# Mutating an antibody Fv against the Doc toxin

Doc (death on curing) is the toxin of a bacterial toxin–antitoxin system. The site considered here spans a helix, the loop after it, a nearby strand and the N-terminus, and it mixes charged and hydrophobic side chains.

Target sequence: MIVRIAAKAERDLEAIGDRIAVDNPARALGFVSELRDKCFGLADFPERFPLVPRYEAHGVRHRVHGSYLIFYRVQPEIVFHVLHGATDYADVRFAS

Starting Fv: VH: QVQLQESGPGLVKPSETLSLTCTVSGFPISDEEWHWVRQAPGKGLEWLGVIFDEEGKKYNTPFTSRLTISVDTSKNQFSLKLSSVTAADTAVYYCARALGSAVGHWGQGTLVTVSS VL: EIVLTQSPDFQSVTPKEKVTITCRASQSVYKPFHWYQQKPDQSPKLLIKHVSYSASGIPSRFSGSGSGTDFTLTINSLEAEDAATYYCQQSLFGLLTFGQGTKLEIK

A model of the two together, with the target as the first chain:
Amino acid sequence: MIVRIAAKAERDLEAIGDRIAVDNPARALGFVSELRDKCFGLADFPERFPLVPRYEAHGVRHRVHGSYLIFYRVQPEIVFHVLHGATDYADVRFAS
Amino acid sequence: QVQLQESGPGLVKPSETLSLTCTVSGFPISDEEWHWVRQAPGKGLEWLGVIFDEEGKKYNTPFTSRLTISVDTSKNQFSLKLSSVTAADTAVYYCARALGSAVGHWGQGTLVTVSS
Amino acid sequence: EIVLTQSPDFQSVTPKEKVTITCRASQSVYKPFHWYQQKPDQSPKLLIKHVSYSASGIPSRFSGSGSGTDFTLTINSLEAEDAATYYCQQSLFGLLTFGQGTKLEIK
């Protein structure tokens, strides 16, 4: 299965890297690289990670990395967002 | 520091089962990708299989009938069993950690010789 | 099965030259395409992941490119320590295959 990373998820990754780089530039590069790898790792057994509560009908799932959540759907397989776990994602658009 | 270390017998008789364990230190085995790769002397790399968890495993096609990969999270180990070995199974065996199918952490490798 | 064919099998090169290694897939692949370096008596080391992203700690002289069936590892300004065997790898459909390897020797 081919995993695509949406433009908004790419912006999320950049923002995460910029935020960490304020305090630790070397860690920022490493951490964003780890997040991106976990996004691509969704090609294998993508339904093993749980559906997001209240968004089950949309098929939205999430995978954890550190304090961050990778939000994606399977068909077609696309990563929509990468957000800190404390983010109130009720206002986040998961469609298209 | 993340380290992977292969352990097991270096000599296995033909028709018997090759059994190796990979001990992982520096972080817990979890939802990542835990691979076995081998390399016959003077030859290239050959992927054997991957385990994600007890329910998620993939084996290279020639090995599907002989290969079992398993994980023991309480010991932070994953293992390889390859049954009915022949001299063609003589190789350096690597355990490895990957993320997104990019294999970023490799054990040092252990030579297993199949010989009478 | 996706077969990866590297070119050349063998190359003897002078330090500071640009070196290009190619890998051709038997069918179209996507981002799960990676390059490894293996020095004698050592484990492989990840160089380039997902076609073009450098792995941690890899010198900037290494770069990757390609799409579809054709992929390239480039070493700009080769150094003596780059003498090694290089492998491409793909994992489309979750089944990994490696190229046969390209051995670089330094003159």
């Amino acid at each position: 299965m081919i995993v695509r990373i949406a433009a908004k998820a790419e912006r999320d990754l950049e923002a995460i890297g910029d935020r960490i780089a304020v305090d630790n530039p070397a860690r920022a590069l490493g951490f964003v690289s780890e997040l991106r790898d976990k996004c691509f790792g969704l090609a294998d057994f993508p339904e093993r990670f749980p559906l997001v509560p209240r968004y089950e009908a949309h098929g939205v799932r999430h995978r954890v990395h550190g304090s961050y959540l990778i939000f994606y759907r399977v068909q077609p397989e696309i990563v929509f967002h990468v957000l800190h776990g404390a983010t109130d994602y009720a206002d986040v658009r998961f469609a298209s | 520091q993340v380290q992977l270390q292969e352990s097991g017998p270096g000599l296995v008789k033909p028709s018997e089962t090759l059994s190796l364990t990979c001990t992982v230190s520096g972080f817990p085995i979890s939802d990542e990708e835990w691979h076995w790769v081998r390399q016959a002397p003077g030859k290239g790399l050959e992927w054997l299989g991957v385990i994600f968890d007890e329910e998620g495993k993939k084996y290279n096609t020639p090995f599907t009938s002989r290969l079992t990969i398993s994980v023991d999270t309480s010991k932070n180990q994953f293992s390889l069993k390859l049954s009915s070995v022949t001299a063609a199974d003589t190789a350096v065996y690597y355990c490895a950690r990957a993320l997104g199918s990019a294999v970023g952490h490799w054990g040092q490798g252990t030579l297993v010789t199949v010989s009478s | 099965e996706i077969v990866l064919t590297q070119s050349p099998d063998f190359q003897s090169v002078t330090p500071k030259e640009k070196v290009t290694i190619t890998c051709r897939a038997s069918q179209s692949v996507y981002k799960p395409f990676h390059w490894y370096q293996q020095k004698p008596d050592q484990s492989p080391k990840l160089l380039i992941k997902h076609v073009s992203y450098s792995a941690s700690g890899i010198p900037s002289r290494f770069s990757g490119s390609g799409s579809g069936t054709d992929f390239t590892l480039t070493i700009n300004s080769l150094e003596a320590e780059d003498a090694a065997t290089y492998y491409c790898q793909q994992s489309l459909f979750g089944l990994l295959t490696f190229g046969q390897g390209t051995k670089l020797e330094i003159k």

All structures and outcomes below came from computation, so they are plausible predictions that no experiment has checked. Binder residues are labelled heavy or light and numbered sequentially along each chain, without an antibody numbering scheme. Each variant was made from, and compared with, the best design up to that point, called the working design.

## Glutamate in place of heavy Phe52

The starting Fv had no reliable placement on Doc, so heavy Phe52 had no assignable partners when glutamate replaced it. Predicted affinity fell relative to the start. The variant could not be placed reliably either, leaving no contacts to explain the drop, and phenylalanine stayed.

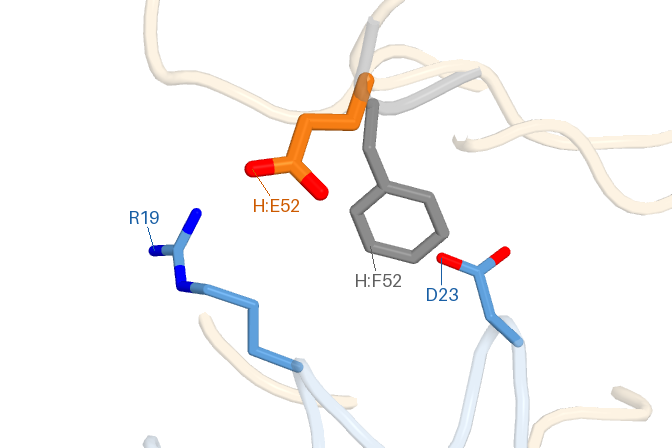
Glutamate in place of heavy Phe52 with target Arg19 and Asp23, the old binder laid onto the new pose (old side chain gray, new one orange, target residues blue). Throughout, dashed lines are the polar contacts of just the one model drawn; the discussion ignores those that don't recur across predictions.

## Histidine in place of heavy Gly56

Histidine replaced heavy Gly56, a CDR-H2 residue whose contacts were likewise undefined. In this variant, the modelled interaction was greatly strengthened, and it became the working design. The Fv now had a credible pose, with heavy His56 against target Phe45 and Arg48. An imidazole ring can pack against both aromatic and guanidinium groups, so it probably supplied an anchor that glycine could not.

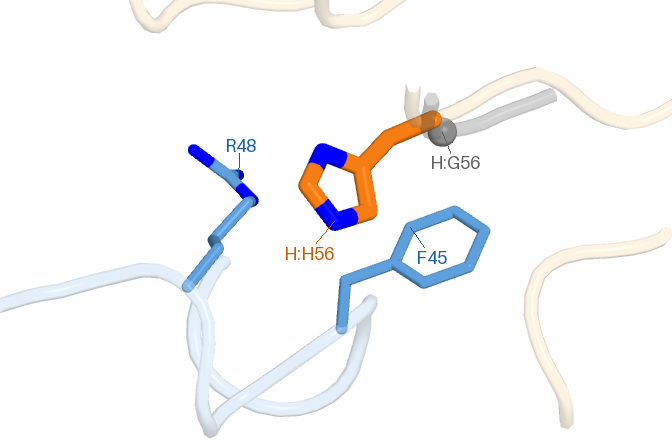
Histidine in place of heavy Gly56, with target Phe45 and Arg48.

## Valine in place of heavy Phe52

Heavy Phe52, now lying against target Asp44, Phe45 and Arg48, was changed to valine. The complex was predicted to bind less tightly than the working design, and the mutation was set aside.

Valine kept target Phe45 and Arg48 but lost Asp44. Nearby, heavy Glu32 gained a salt bridge to target Lys38, while heavy Glu33 met target Asp44 and paired with Arg48. Heavy Asp31, however, lost its contacts with target Lys38, Phe49 and Arg63. In this background, the gains apparently did not cover the losses.

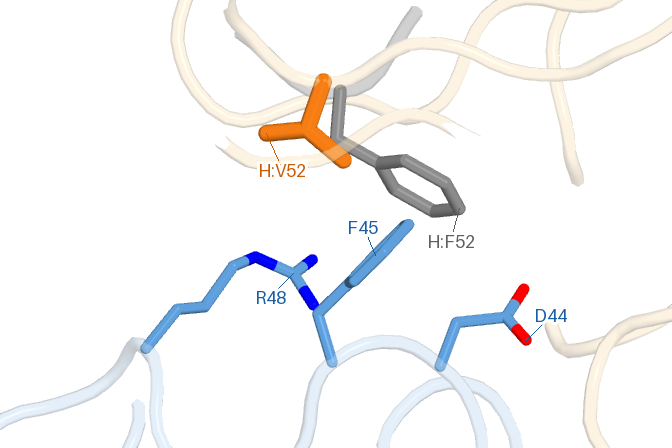
Valine in place of heavy Phe52, with target Asp44, Phe45 and Arg48.

## Lysine in place of heavy Leu99

Lysine replaced heavy Leu99 in CDR-H3, which had rested on target Glu34, Asp37 and Lys38. Computed affinity fell, so leucine was retained. The lysine touched only target Asp37 and formed no salt bridge. Two nearby acids make a positive charge look attractive, but reduced packing and the proximity of target Lys38 may have outweighed that.

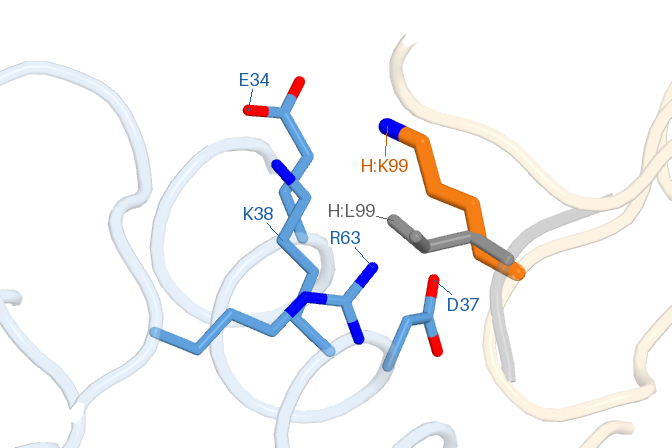
Lysine in place of heavy Leu99, with target Glu34, Asp37, Lys38 and Arg63.

## Tyrosine in place of heavy Leu99

The same leucine, with its contacts along the target helix, was next changed to tyrosine. The predicted interaction was weakened, and leucine again stayed. Tyrosine still reached target Glu34, Asp37 and Lys38, so the contacts alone did not explain the result. A flat, rigid ring may have fitted that surface less well.

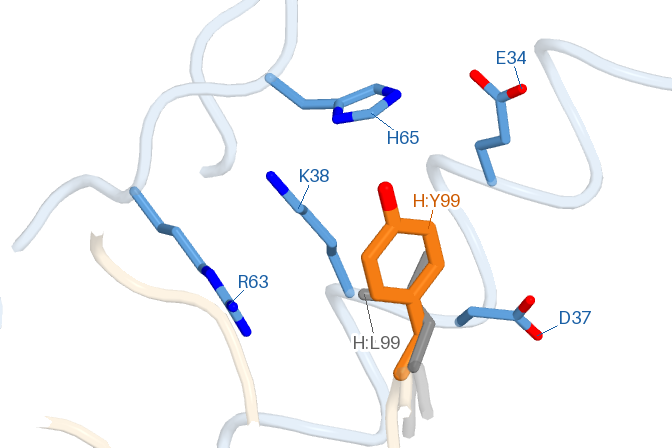
Tyrosine in place of heavy Leu99, with target Glu34, Asp37, Lys38, Arg63 and His65.

## Asparagine in place of heavy Gly100

Heavy Gly100, which only grazed target Asp37, Phe40 and Gly41, became asparagine. This complex was expected to bind less tightly and was not carried forward.

Asparagine pressed more closely on those residues, and heavy Glu32 gained a salt bridge to target Lys38. Meanwhile, light Lys49, His50 and Tyr53 lost their packing on target Asp37, Phe40 and Arg36, respectively. The added side chain probably acted as a wedge, gaining local contact at the light chain's expense.

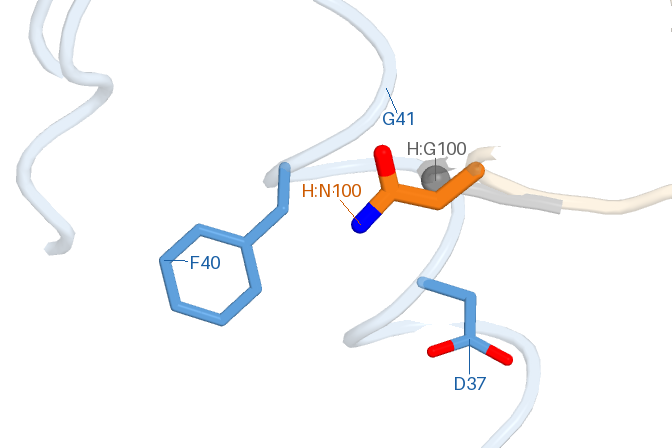
Asparagine in place of heavy Gly100, with target Asp37, Phe40 and Gly41.

## Arginine in place of heavy Glu32, tyrosine in place of heavy Leu99

Arginine replaced heavy Glu32, which had brushed target Lys38 and Arg63, while tyrosine replaced heavy Leu99 on the target helix. Predicted affinity dropped, and neither mutation was kept.

The tyrosine held the leucine's partners and added a hydrogen bond to target His65. The arginine brought a positive charge close to target Lys38, and heavy Asp31 lost its packing on target Phe49 and a backbone hydrogen bond to Arg63. Repulsion was a plausible contributor, although tyrosine alone had also been unfavorable.

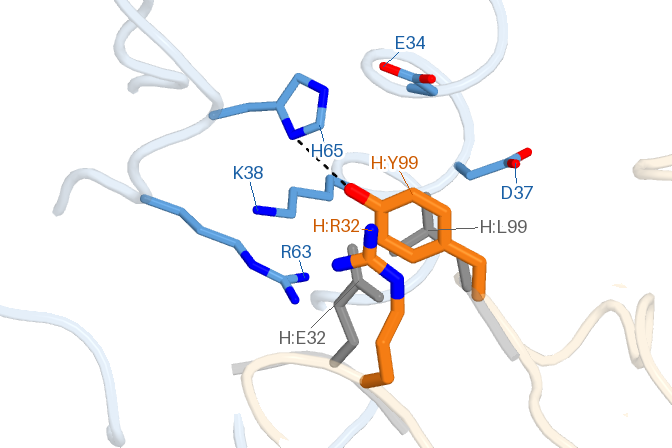
Tyrosine in place of heavy Leu99 and arginine in place of heavy Glu32, with target Glu34, Asp37, Lys38, Arg63 and His65.

## Leucine in place of heavy Phe52, glutamine in place of light Lys31

Heavy Phe52, on target Asp44, Phe45 and Arg48, became leucine, and light Lys31 in CDR-L1, on target Phe40, became glutamine. The modelled interaction was weakened, leaving the working design unchanged. Glutamine kept target Phe40, but leucine lost target Asp44 and heavy Asp31 came away from target Phe49. The lost contacts were on the heavy side, though the two effects could not be separated.

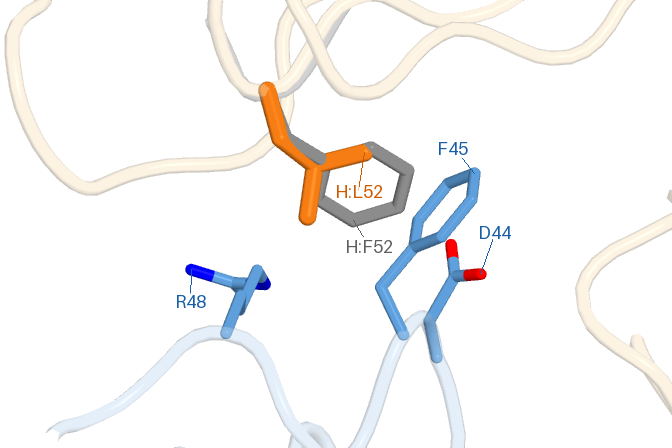
Leucine in place of heavy Phe52, with target Asp44, Phe45 and Arg48.

## Aspartate in place of heavy Phe52

Aspartate then replaced heavy Phe52 against the same target loop. The complex was predicted to bind far less tightly, and the variant was dropped. No dependable pose remained. A carboxylate would probably be costly to bury against target Phe45 and could also be repelled by target Asp44.

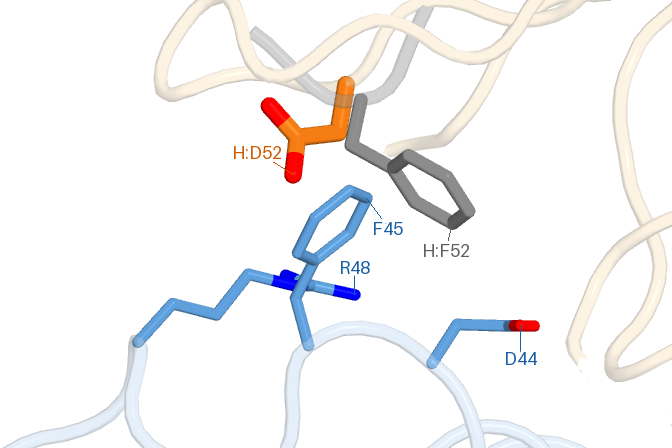
Aspartate in place of heavy Phe52, laid onto the earlier design's pose, with target Asp44, Phe45 and Arg48.

## Serine in place of light Lys31

Light Lys31, which leaned on target Phe40, was shortened to serine. Computed affinity stayed about level, and the working design kept lysine. Serine made only glancing contact with target Phe40, suggesting that the lysine's length and charge had offered little net benefit.

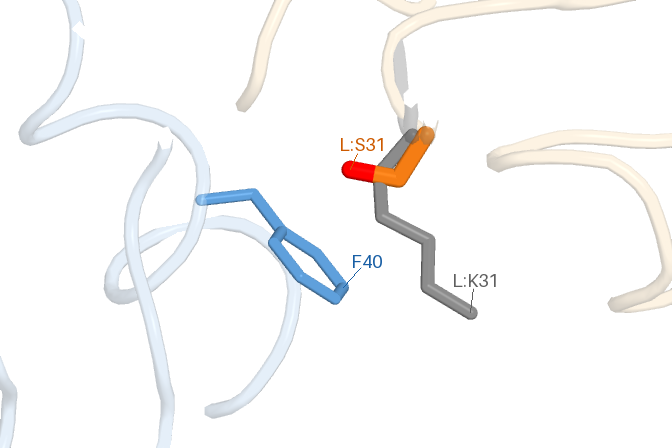
Serine in place of light Lys31, with target Phe40.

## Glycine in place of light Phe93

Glycine replaced light Phe93 in CDR-L3, which had only skimmed target Met1 and Asp44. The predicted interaction was strengthened, and this mutation joined heavy His56 in the working design.

Glycine retained a faint contact with target Asp44, while heavy Phe52 lost its packing on target Arg48. No new contact explained the gain. Removing a bulky, underused ring may have let the loop settle more comfortably.

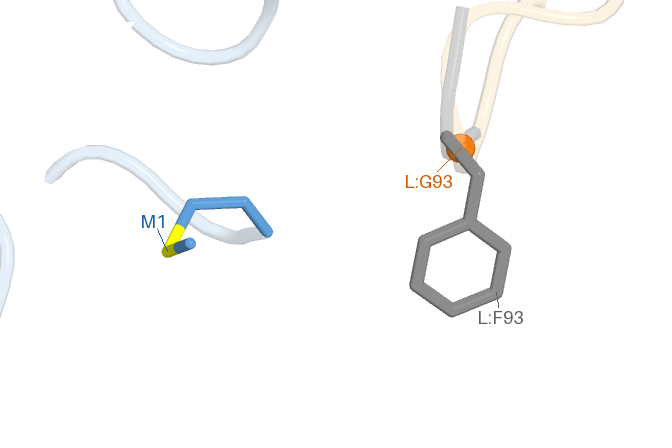
Glycine in place of light Phe93, with target Met1.

## Isoleucine in place of heavy His56, glutamate in place of light Tyr53

Heavy His56, on target Phe45 and Arg48, became isoleucine, and light Tyr53 in CDR-L2, on target Arg36, became glutamate. The complex was expected to bind much less tightly, so both original residues stayed. The Fv could no longer be positioned with confidence. Losing rings at two separate parts of the interface may have been too costly, but neither mutation was tested alone.

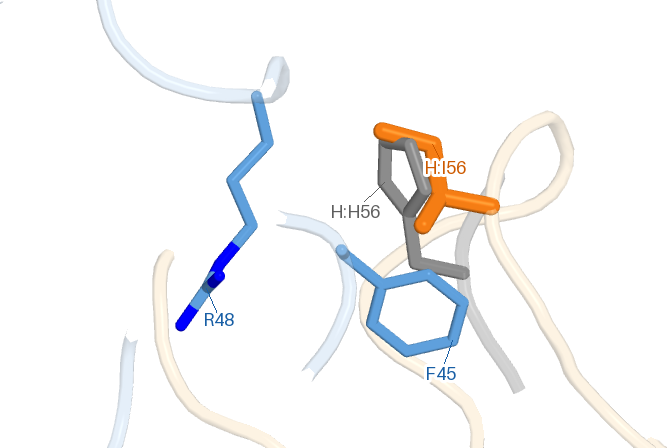
Isoleucine in place of heavy His56, with target Phe45 and Arg48.

## Lysine in place of heavy Phe52, serine in place of heavy Gly100

Lysine replaced heavy Phe52, by now touching target Asp44 and Phe45, and serine replaced heavy Gly100 beside target Asp37, Phe40 and Gly41. Predicted affinity fell sharply, and the pair was discarded. There was no trustworthy pose to inspect. A charge against target Phe45, crowding at the helix, or both could have been responsible.

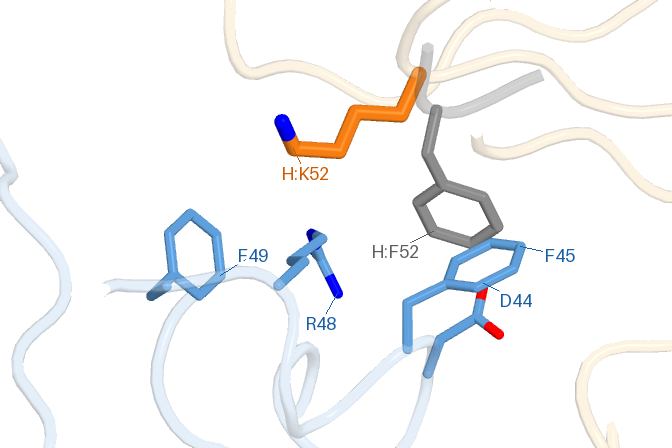
Lysine in place of heavy Phe52, with target Asp44, Phe45, Arg48 and Phe49.

## Valine in place of heavy Phe52, glutamine in place of light Lys31

Heavy Phe52, on target Asp44 and Phe45, became valine, while light Lys31, on target Phe40, became glutamine. The modelled interaction was strengthened, and both mutations entered the working design.

Valine sat against target Phe45 and Arg48. Glutamine packed against target Ile2 and Phe40 and hydrogen-bonded to the backbone of target Val3. Heavy Glu32 and Glu33 gained salt bridges to target Lys38 and Arg48, respectively, with heavy Glu33 also touching target Asp44. In exchange, heavy Asp31 lost its bridges to target Lys38 and Arg63, and heavy Lys58 lost its bridge to target Asp44.

Both mutations had appeared earlier in unfavorable variants that still carried light Phe93. The new backbone hydrogen bond may have helped, but the benefit could have depended on the pairing, on light Gly93, or on both.

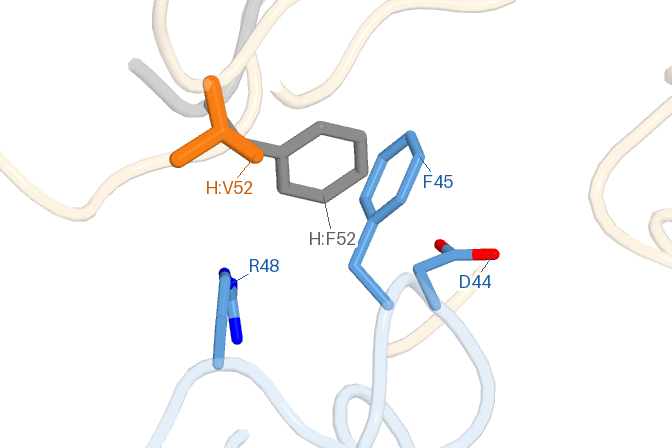
Valine in place of heavy Phe52, with target Asp44, Phe45 and Arg48.

## Aspartate in place of heavy Glu33

Aspartate replaced heavy Glu33 in CDR-H1, which had bridged to target Arg48 and touched the like-charged target Asp44. The complex was computed to bind less tightly, so glutamate stayed. Aspartate kept the salt bridge and remained near target Asp44 without packing against it, and light Tyr53 lost contact with target Phe40. The shorter acid seemingly kept the repulsion while giving up useful packing.

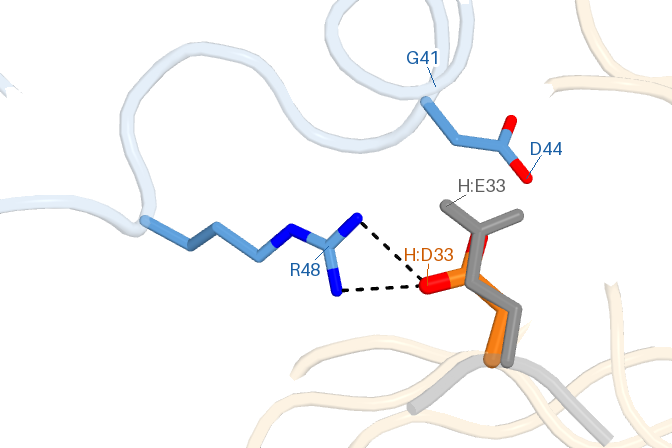
Aspartate in place of heavy Glu33, with target Gly41, Asp44 and Arg48.

## Leucine in place of heavy Gly100, phenylalanine in place of light Tyr30

Heavy Gly100, just touching target Asp37, Phe40 and Gly41, became leucine, and light Tyr30, on target Ile2, became phenylalanine. Predicted affinity fell steeply, and neither mutation was adopted. The binding pose became uncertain. Crowding by leucine would fit the earlier asparagine result, although loss of the tyrosine hydroxyl could also have mattered.

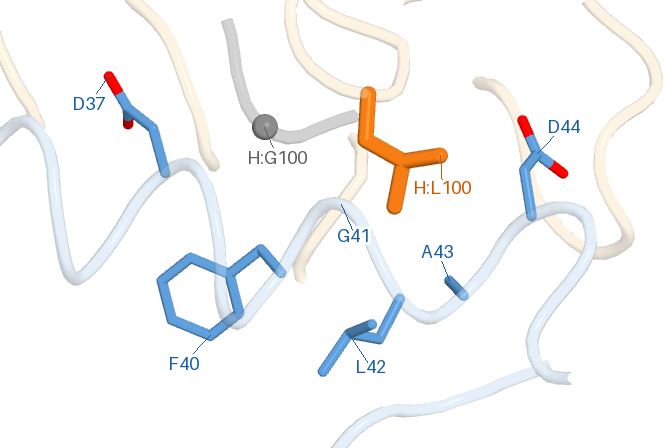
Leucine in place of heavy Gly100, with target residues including Asp37, Phe40, Gly41 and Asp44.

## Leucine in place of both heavy Gly100 and light Gly94

Leucines replaced heavy Gly100 beside the target helix and light Gly94, which had grazed target Asp44. The modelled interaction was greatly weakened, and both glycines were retained. Again, no reliable pose emerged. Leucine at heavy position 100 was shared with the previous variant, pointing to a lack of room there without isolating it as the cause.

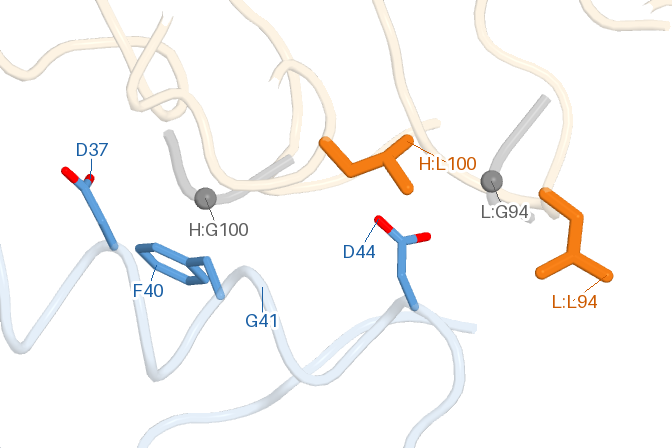
Leucine in place of heavy Gly100 and light Gly94, laid onto the earlier design's pose, with target Asp37, Phe40, Gly41 and Asp44.

## Serine in place of heavy His56, phenylalanine in place of light Leu92

Serine replaced heavy His56, on target Phe45, and phenylalanine replaced light Leu92, on target Ile2. The complex was predicted to bind less tightly, and the working design stood. Serine still touched target Phe45, now joined by heavy Val50, while phenylalanine reached target Met1 as well as Ile2. These contacts did not account for the decline, though serine may have covered target Phe45 less well than a ring.

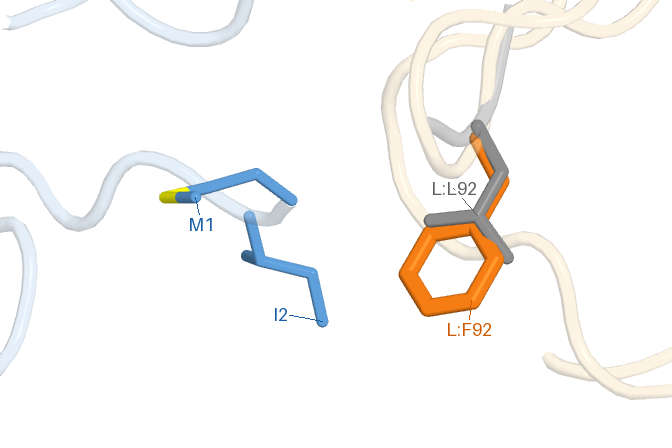
Phenylalanine in place of light Leu92, with target Met1 and Ile2.

## The best design and what Doc wants from a binder

The best design carried valine in place of heavy Phe52, histidine in place of heavy Gly56, glutamine in place of light Lys31 and glycine in place of light Phe93. Its predicted binding was far better than that of the start, and its interface was modelled with moderate confidence.

Final Fv: VH: QVQLQESGPGLVKPSETLSLTCTVSGFPISDEEWHWVRQAPGKGLEWLGVIVDEEHKKYNTPFTSRLTISVDTSKNQFSLKLSSVTAADTAVYYCARALGSAVGHWGQGTLVTVSS VL: EIVLTQSPDFQSVTPKEKVTITCRASQSVYQPFHWYQQKPDQSPKLLIKHVSYSASGIPSRFSGSGSGTDFTLTINSLEAEDAATYYCQQSLGGLLTFGQGTKLEIK

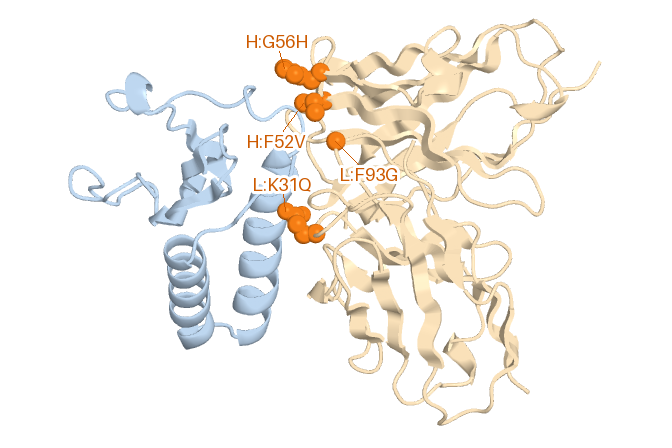
The whole final complex, with Doc pale blue, the Fv pale orange and the side chains that differ from the start as orange spheres.

Around target Phe45 and Arg48, the predictions favored histidine at heavy position 56 and a hydrophobic residue at heavy 52, whose best size depended on the other mutations. Heavy Lys58 added packing on target Phe45. Heavy Glu32 and Glu33 paired with target Lys38 and Arg48, with glutamate preferred over aspartate at heavy 33.

The light chain covered target Ile2 with Tyr30, Gln31 and Leu92, and target Phe40 with Gln31, His50 and Tyr53. Light Gln31 also offered an amide to the target backbone, while light Lys49 bonded to target Ser33 and Asp37. Several of these positions were never varied alone, so their individual value remained uncertain.

The predictions also favored glycine at heavy 100 and light 93, and leucine over lysine or tyrosine at heavy 99. They argued against charge at heavy 52, added bulk at heavy 100 and, more tentatively, a positive charge facing target Lys38.